User: Which surface of the target, a calcium-binding protein, does this nanobody cover?

Target: MAYSTSNPPVLITQGIAGFRIWKYESVDAATLVRVSGYFTNGWQLGMRANDIVFVTDTDSSNGTTIHTVNSASSSGVDLTDGLAVGTTDTD

Starting nanobody: EVQLVESGGGVVQPGGSLRLSCAASGSILRIDASAWYRQAPGKQRELVALIDKKGFTDSADSVKGRFTISRVNAKDTVYLQMNSLRPEDTALYYCYMLILSDGGYYHYWGQGTLVTVSS

Computed backbone of the complex, before any changes:
């Protein structure tokens, strides 16, 4: 299910010094979530360039990627491609 | 306003192939992503495959190597080639597009096309 404003990214920091960290969980792959415009209300929620977003794909064994907000405006929010958090546990 | 119309669904035997098509019409400035989702009876809708505006593709692990999403020459049409079909691929398949139009980005959905895989 694609983005809905009823399942928004959630701010998990106080946003001090213009720095914010967000969490977003959905069944959508990070490769879709990062496409410009995916978060239709991201600007209104307070997302700004250089914020950090943790994206978890609940369909993919809860795989998580870490993204920077590449650009943000009232017309759209774009995430960088992201960095996968490793899921391998060899110990 | 944008409308998405799917076609190509049907009944096929296990191991068979189908090609789904989705055509968009209306006021479109740019299509930034296209995808196929599917929903089997009693299950949540799941993302099957996507293609972005630069041609990057990704697909669910359950269909990797069997399904291919494609788009022809920046047309408003996206395809899903489904090979080596299995009974568990039986579902209503939905086209999705993330479209830039006047006023910003919008998420659009088709009405769905049924794929049944049975002997």
């Amino acid at each position: 299910m694609a983005y809905s404003t009823s399942n928004p990214p959630v701010l998990i920091t106080q946003g001090i010094a213009g720095f914010r960290i967000w969490k977003y969980e959905s069944v959508d792959a990070a490769t879709l979530v990062r496409v410009s415009g995916y978060f239709t209300n991201g600007w209104q929620l307070g997302m700004r360039a250089n914020d950090i977003v943790f994206v978890t794909d609940t369909d993919s064994s809860n795989g998580t990627t870490i993204h920077t907000v590449n650009s943000a405006s009232s017309s759209g929010v774009d995430l960088t491609d992201g960095l996968a958090v490793g899921t391998t546990d060899t110990d | 306003e944008v409308q998405l119309v799917e076609s190509g669904g049907g009944v096929v035997q296990p191991g068979g192939s189908l090609r789904l098509s989705c055509a968009a019409s209306g006021s479109i400035l740019r299509i930034d992503a296209s995808a196929w989702y599917r929903q089997a009876p009693g299950k949540q809708r799941e993302l099957v495959a996507l293609i972005d505006k630069k041609g990057f593709t990704d697909s669910a692990d359950s269909v990797k190597g069997r399904f291919t999403i494609s788009r022809v020459n920046a047309k408003d049409t996206v395809y899903l080639q489904m090979n080596s079909l299995r009974p568990e691929d039986t579902a209503l398949y939905y086209c999705y597009m993330l479209i830039l139009s006047d006023g910003g980005y919008y998420h659009y959905w088709g009405q769905g096309t049924l794929v049944t895989v049975s002997s």

Advisor: It covers a short helix carrying the target's Thr31 and Leu32, the flanking loops at Asp28, Ala29 and Val35 to Tyr38, and the N-terminus. The nanobody's CDR2 rests on the helix, CDR1 touches target Val35, and CDR3 follows that loop onward, while framework residues meet the N-terminus and target Asp28 and Ala29. Numbering runs sequentially along each chain, with no antibody scheme. All structures and binding outcomes here are computed, not measured.

User: Each step edits the template, meaning the best nanobody so far. Does Y105P weaken binding?

Advisor: Yes, predicted binding weakens sharply. Tyr105 in CDR3 lies against target Ser36 and Gly37, and with proline there is no reliable model of the complex. Proline removes the aromatic ring and restricts the backbone, either of which could unsettle the loop in this starting sequence.

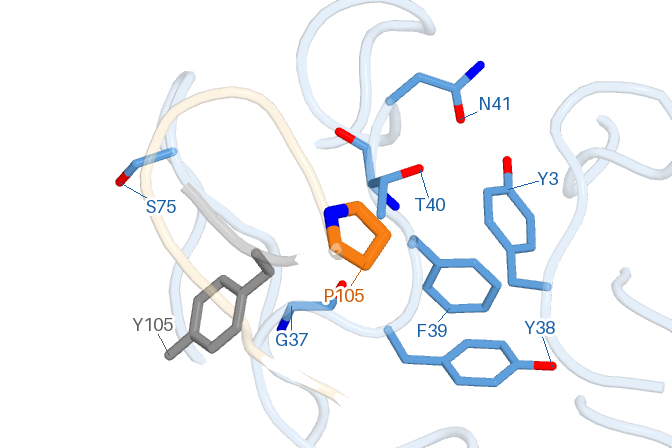
Y105P laid onto the template's pose near target Gly37 and Thr40, with the old side chain gray, the new one orange and target residues blue. In every panel, a dashed line is a polar contact in that particular model; only those that persist from model to model count as bonds in the text.

User: Describe the change in predicted affinity resulting from G104H.

Advisor: Predicted affinity holds steady. Neither glycine nor histidine at this CDR3 position keeps a lasting contact with the target, which probably explains why the added ring matters so little. The starting design remains the template.

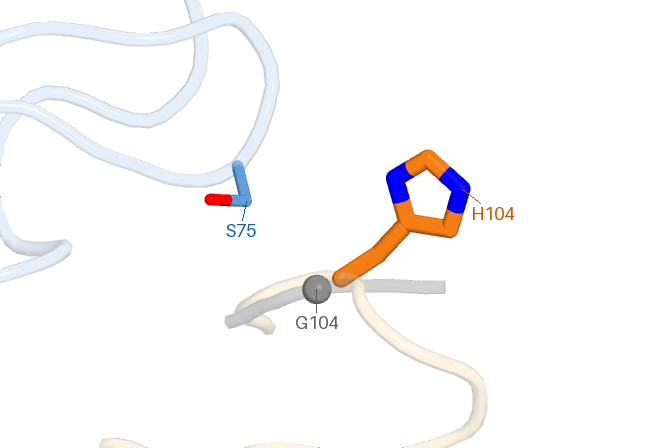
G104H, shown with target Ser75.

User: Does the F56Y variant outperform the template at binding?

Advisor: No, it is predicted to underperform badly. Phe56 in CDR2 rests against target Thr31. Tyrosine adds only a hydroxyl, yet the nanobody can no longer be placed with confidence. The site may not accommodate a polar tip, though the contacts do not explain so large a loss.

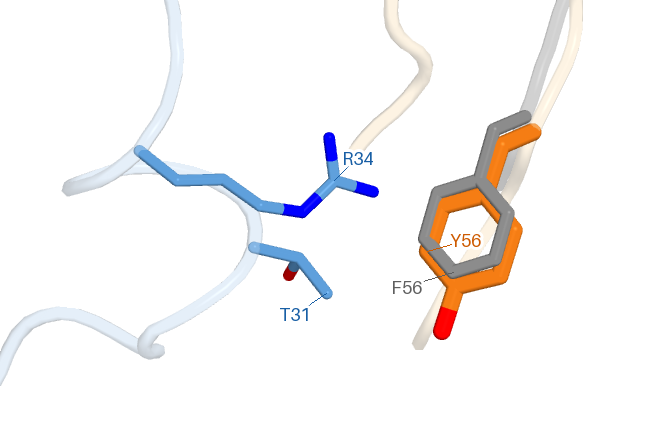
F56Y beside target Thr31 and Arg34.

User: Will the target be bound less tightly after F56P?

Advisor: Yes, much less tightly in the prediction, and no dependable binding geometry emerges. Proline's small ring probably cannot replace the phenyl ring on target Thr31, and its missing backbone NH may also disturb CDR2.

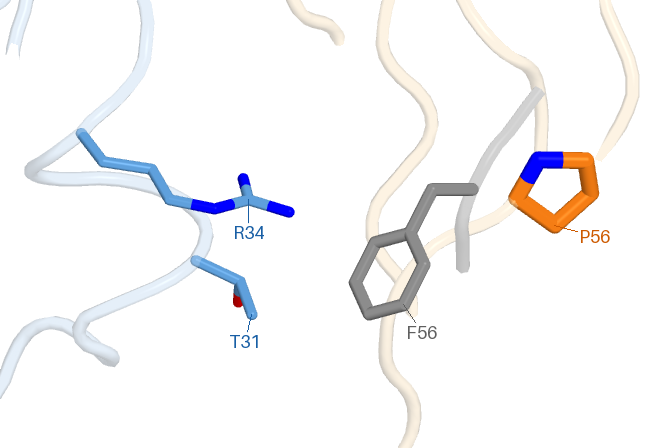
F56P beside target Thr31 and Arg34.

User: Report the expected binding outcome of F56I relative to the template.

Advisor: It is likely to be severely impaired. Isoleucine keeps the position hydrophobic but yields no convincing complex. Together, the three replacements suggest that the surface at target Thr31 suits a flat ring without a polar tip. The binder keeps Phe56.

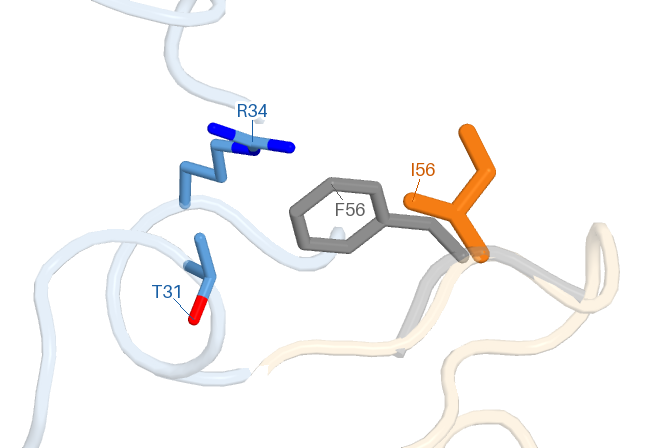
F56I beside target Thr31 and Arg34.

User: Does D32N/G104H/Y105P weaken binding?

Advisor: No, it strengthens predicted binding, and this variant becomes the template. In CDR1, Asp32 only grazes target Val35 and Ser36, whereas Asn32 hydrogen-bonds to the Ser36 backbone. An amide can donate a hydrogen bond, which a carboxylate cannot. In CDR3, Pro105 gives up tyrosine's contact with target Ser36, keeps Gly37 and adds Thr40 and Ser75. Binder His104 brushes target Ser74, and binder Leu100 now meets target Ser75.

Alone, Y105P is harmful and G104H neutral, so the edits may depend on each other. Perhaps Asn32 anchors an arrangement in which proline fits, but no variant isolates its effect.

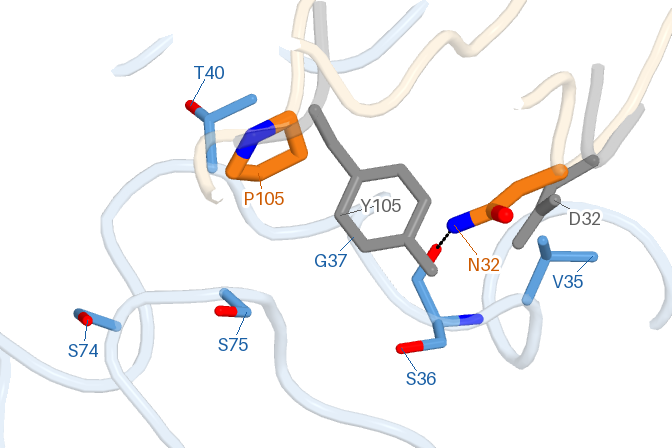
Y105P and D32N among target Ser36, Gly37, Thr40 and Ser75.

User: How does predicted affinity change with D58N?

Advisor: It falls. Both Asp58 and Asn58 in CDR2 touch target Thr31 and hydrogen-bond to it, but the variant loses a contact between framework Leu47 and target Leu32. The charged carboxylate may be the better hydrogen-bond acceptor and hold the helix more snugly. The template keeps Asp58.

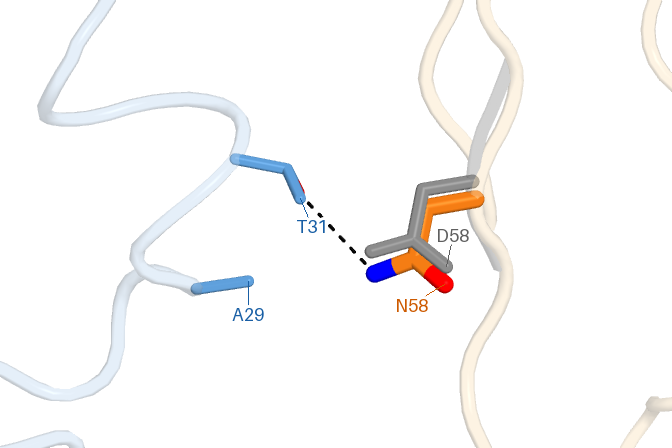
D58N next to target Ala29 and Thr31.

User: Does A33M/D52F/H107E bind better than the template?

Advisor: No, it is predicted to do far worse, with no trustworthy placement on the target. In the template, Ala33 sits against target Val35, which binder Asp52 only skims. Binder His107 lies against target Tyr3 and Tyr38 and hydrogen-bonds to the latter's backbone. Two bulkier side chains could crowd Val35, and glutamate lacks histidine's ring and donor NH, but the blame cannot be divided.

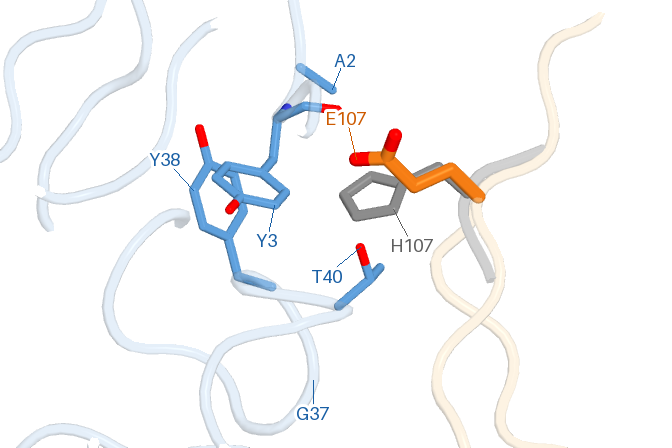
H107E laid onto the template's pose near target Tyr3 and Tyr38.

User: Will the target be held less tightly after L98F?

Advisor: Yes, the modelled binding is far weaker. Leu98 in CDR3 nestles against target Val35, Gly37 and Tyr38, while the phenylalanine variant has no well-defined bound position. Both side chains are hydrophobic, so the likely problem is fitting a larger, rigid ring against this loop.

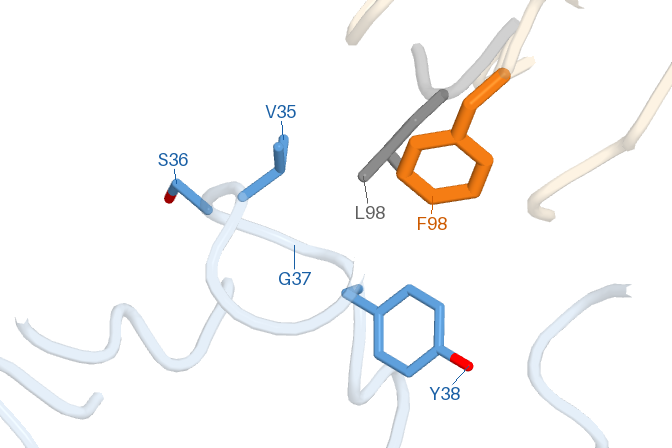
L98F against the target loop from Val35 to Tyr38.

User: What binding outcome is expected for L50H/L100Y/P105Q?

Advisor: Binding is likely impaired relative to the template. His50 in CDR2 keeps leucine's contacts with target Thr31 and Leu32 and adds a hydrogen bond to Thr31, but binder Asp58 loses its hold on that residue. In CDR3, Tyr100 lets go of target Ser75, and Gln105 retains only target Gly37.

Elsewhere, binder Tyr96 leaves target Leu32. Framework Tyr37 and Leu47 gain contacts with target Ala2 and Asp28 respectively, while framework Glu46 comes near the like-charged target Asp59. The losses seem to outweigh the gains, though no single edit can be held responsible.

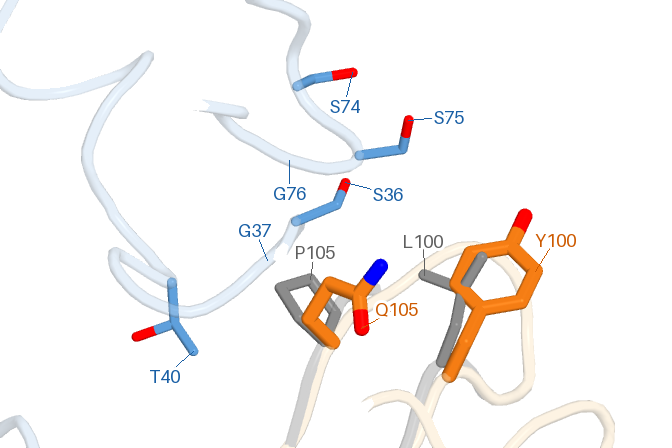
P105Q and L100Y near target Gly37, Thr40 and Ser75.

User: Does A33N weaken binding?

Advisor: Yes, greatly, according to the prediction. Ala33 in CDR1 sets its methyl group against target Val35, and asparagine leaves the complex without a reliable structure. A larger, polar side chain plausibly fits poorly against that nonpolar neighbour.

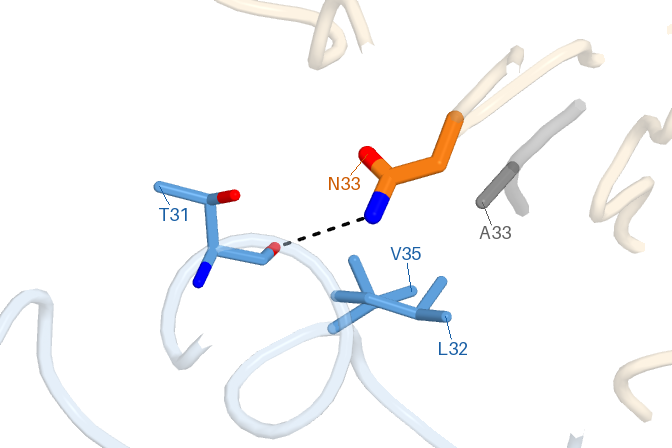
A33N near target Thr31, Leu32 and Val35.

User: Describe what L100S does to predicted affinity.

Advisor: It stays about the same. Leu100 in CDR3 touches target Ser75 and the shorter serine makes no stable contact, so this template apparently can spare that interaction. With nothing gained, the leucine stays.

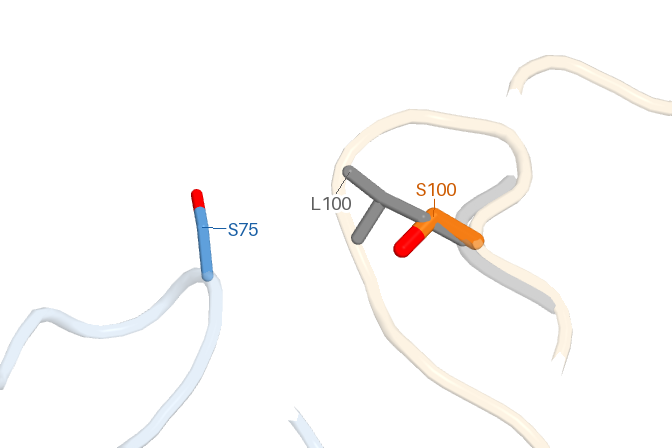
L100S, shown with target Ser75.

User: Does the Y96L/L98D/G103Q variant outperform the template?

Advisor: No, its predicted binding falls far short, and its placement is uncertain. In the template's CDR3, Tyr96 contacts target Ala2 and Leu32, Leu98 contacts target Val35, Gly37 and Tyr38, and the Gly103 backbone hydrogen-bonds to target Ser75. Removing a ring, burying a charge and replacing a flexible glycine could each be costly, and this step cannot separate them.

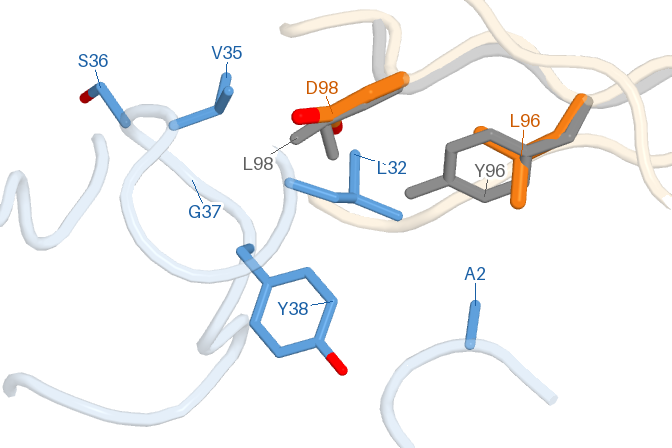
L98D and Y96L laid onto the template's pose near target Ala2, Leu32, Val35 and Tyr38.

User: Will the target be bound less tightly after N32I/L50M/H107G?

Advisor: Yes, it is expected to be bound far less tightly, and no credible complex emerges. Isoleucine and glycine cannot make the side-chain hydrogen bonds that binder Asn32 and His107 can offer the backbone of target Ser36 and Tyr38. Methionine also replaces the less flexible leucine against target Thr31 and Leu32. Losing the polar anchors is a plausible cause, but none is tested alone.

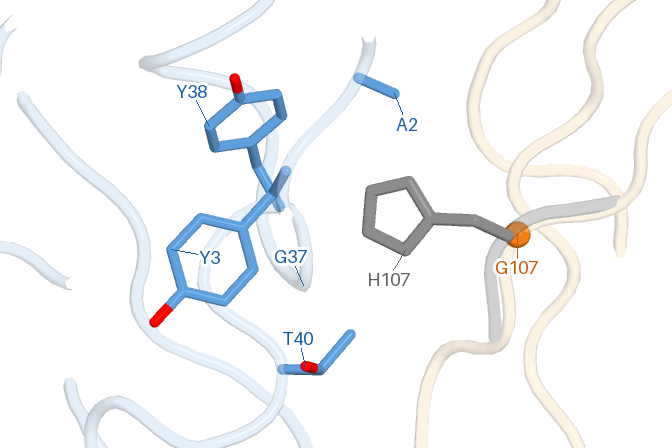
H107G laid onto the template's pose near target Tyr3 and Tyr38.

User: Report the expected binding outcome of Y96W.

Advisor: Binding is likely improved, and the edit joins the template. Trp96 in CDR3 meets the same target residues as tyrosine, Ala2 and Leu32, and binder His107 gains a contact with target Thr40. The broader indole ring probably covers this nonpolar patch more fully.

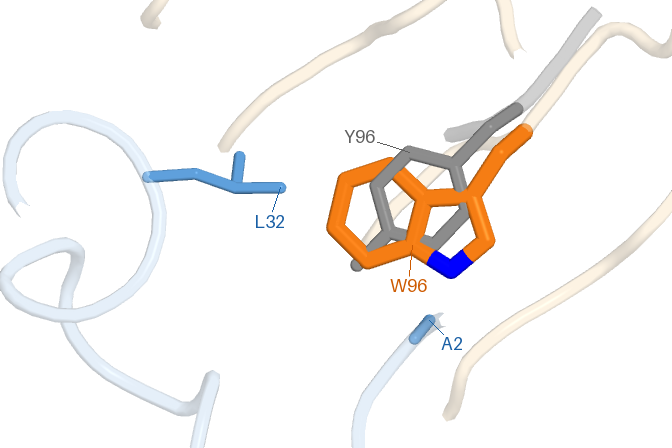
Y96W against target Ala2 and Leu32.

User: With Trp96 in the template, does L100S weaken binding?

Advisor: Yes, predicted binding drops steeply. Serine again loses the contact with target Ser75, and now binder Pro105 and His107 both lose target Thr40. New hydrogen bonds, from the binder's Gly103 backbone to target Ser75 and from its His104 to the target's Ser74 backbone, do not compensate. Since the same edit is neutral alongside binder Tyr96, Leu100 may matter more for positioning CDR3 once tryptophan is present. The template keeps it.

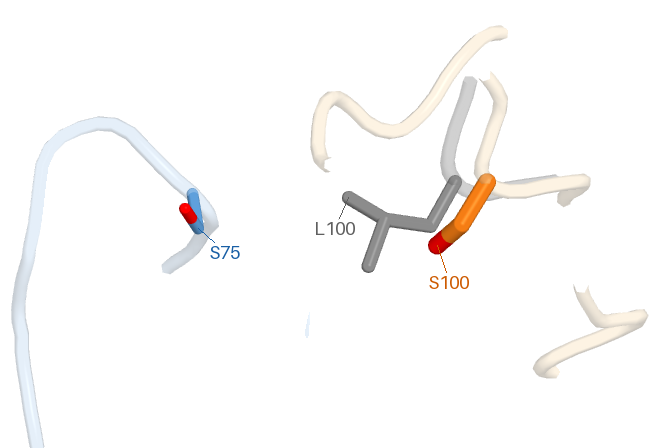
L100S in the Trp96 nanobody, shown with target Ser75.

User: Describe the change in predicted affinity resulting from L98I.

Advisor: Predicted affinity rises, and the edit is kept. Ile98 retains leucine's contacts with target Val35, Gly37 and Tyr38, while binder His107 gains a hydrogen bond to the target's Gly37 backbone. Isoleucine has the same size as leucine but branches nearer the backbone, so it may refine the fit without phenylalanine's bulk.

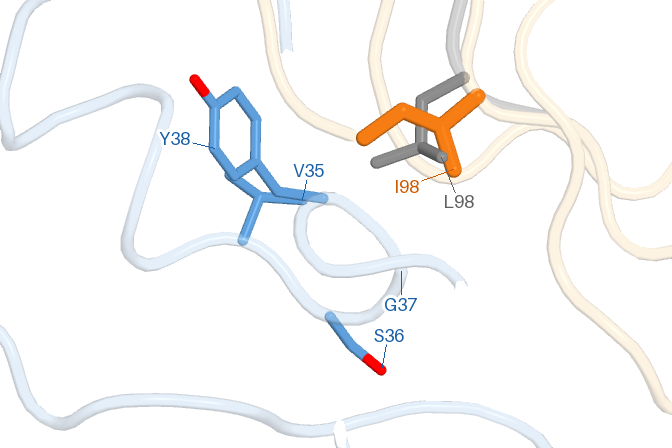
L98I against the target loop from Val35 to Tyr38.

User: Which design is best overall?

Advisor: The one carrying D32N/Y96W/L98I/G104H/Y105P. Its predicted binding is far better than the starting nanobody's, and its interface is modelled with confidence.

Final nanobody: EVQLVESGGGVVQPGGSLRLSCAASGSILRINASAWYRQAPGKQRELVALIDKKGFTDSADSVKGRFTISRVNAKDTVYLQMNSLRPEDTALYYCWMIILSDGHPYHYWGQGTLVTVSS

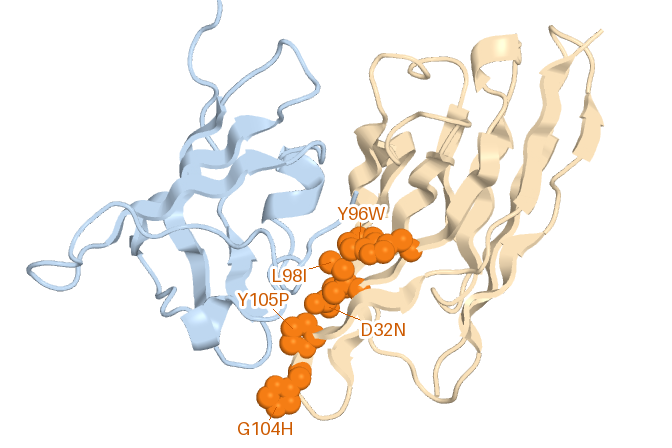
The whole final complex, with the target pale blue, the binder pale orange and side chains that differ from the start as orange spheres.

User: What does this target want from a binder?

Advisor: The predictions favor closely fitted nonpolar side chains at the centre: the binder's broad Trp96 on target Ala2 and Leu32, its branched Ile98 on target Val35, Gly37 and Tyr38, and its small Ala33 on target Val35. At target Thr31, they favor the plain aromatic ring of binder Phe56 and the carboxylate of Asp58, with Leu50 alongside. Framework Tyr37, Arg45, Leu47 and Trp109 also make contacts, but no edit tests them.

Around that centre, binder Asn32 and His107 hydrogen-bond to the backbone of target Ser36 to Tyr38, while binder Leu100 and Pro105 reach target Ser75. The evidence for Asn32 and His107 comes from combined edits, and the value of Leu100 and Pro105 depends on the surrounding sequence.

In the binder, the predictions argue against an aromatic ring at 98, a larger polar residue at 33, an amide at 58, and replacing Phe56, even with tyrosine. They also disfavor introducing Pro105 alone, or shortening Leu100 to serine once Trp96 is in place.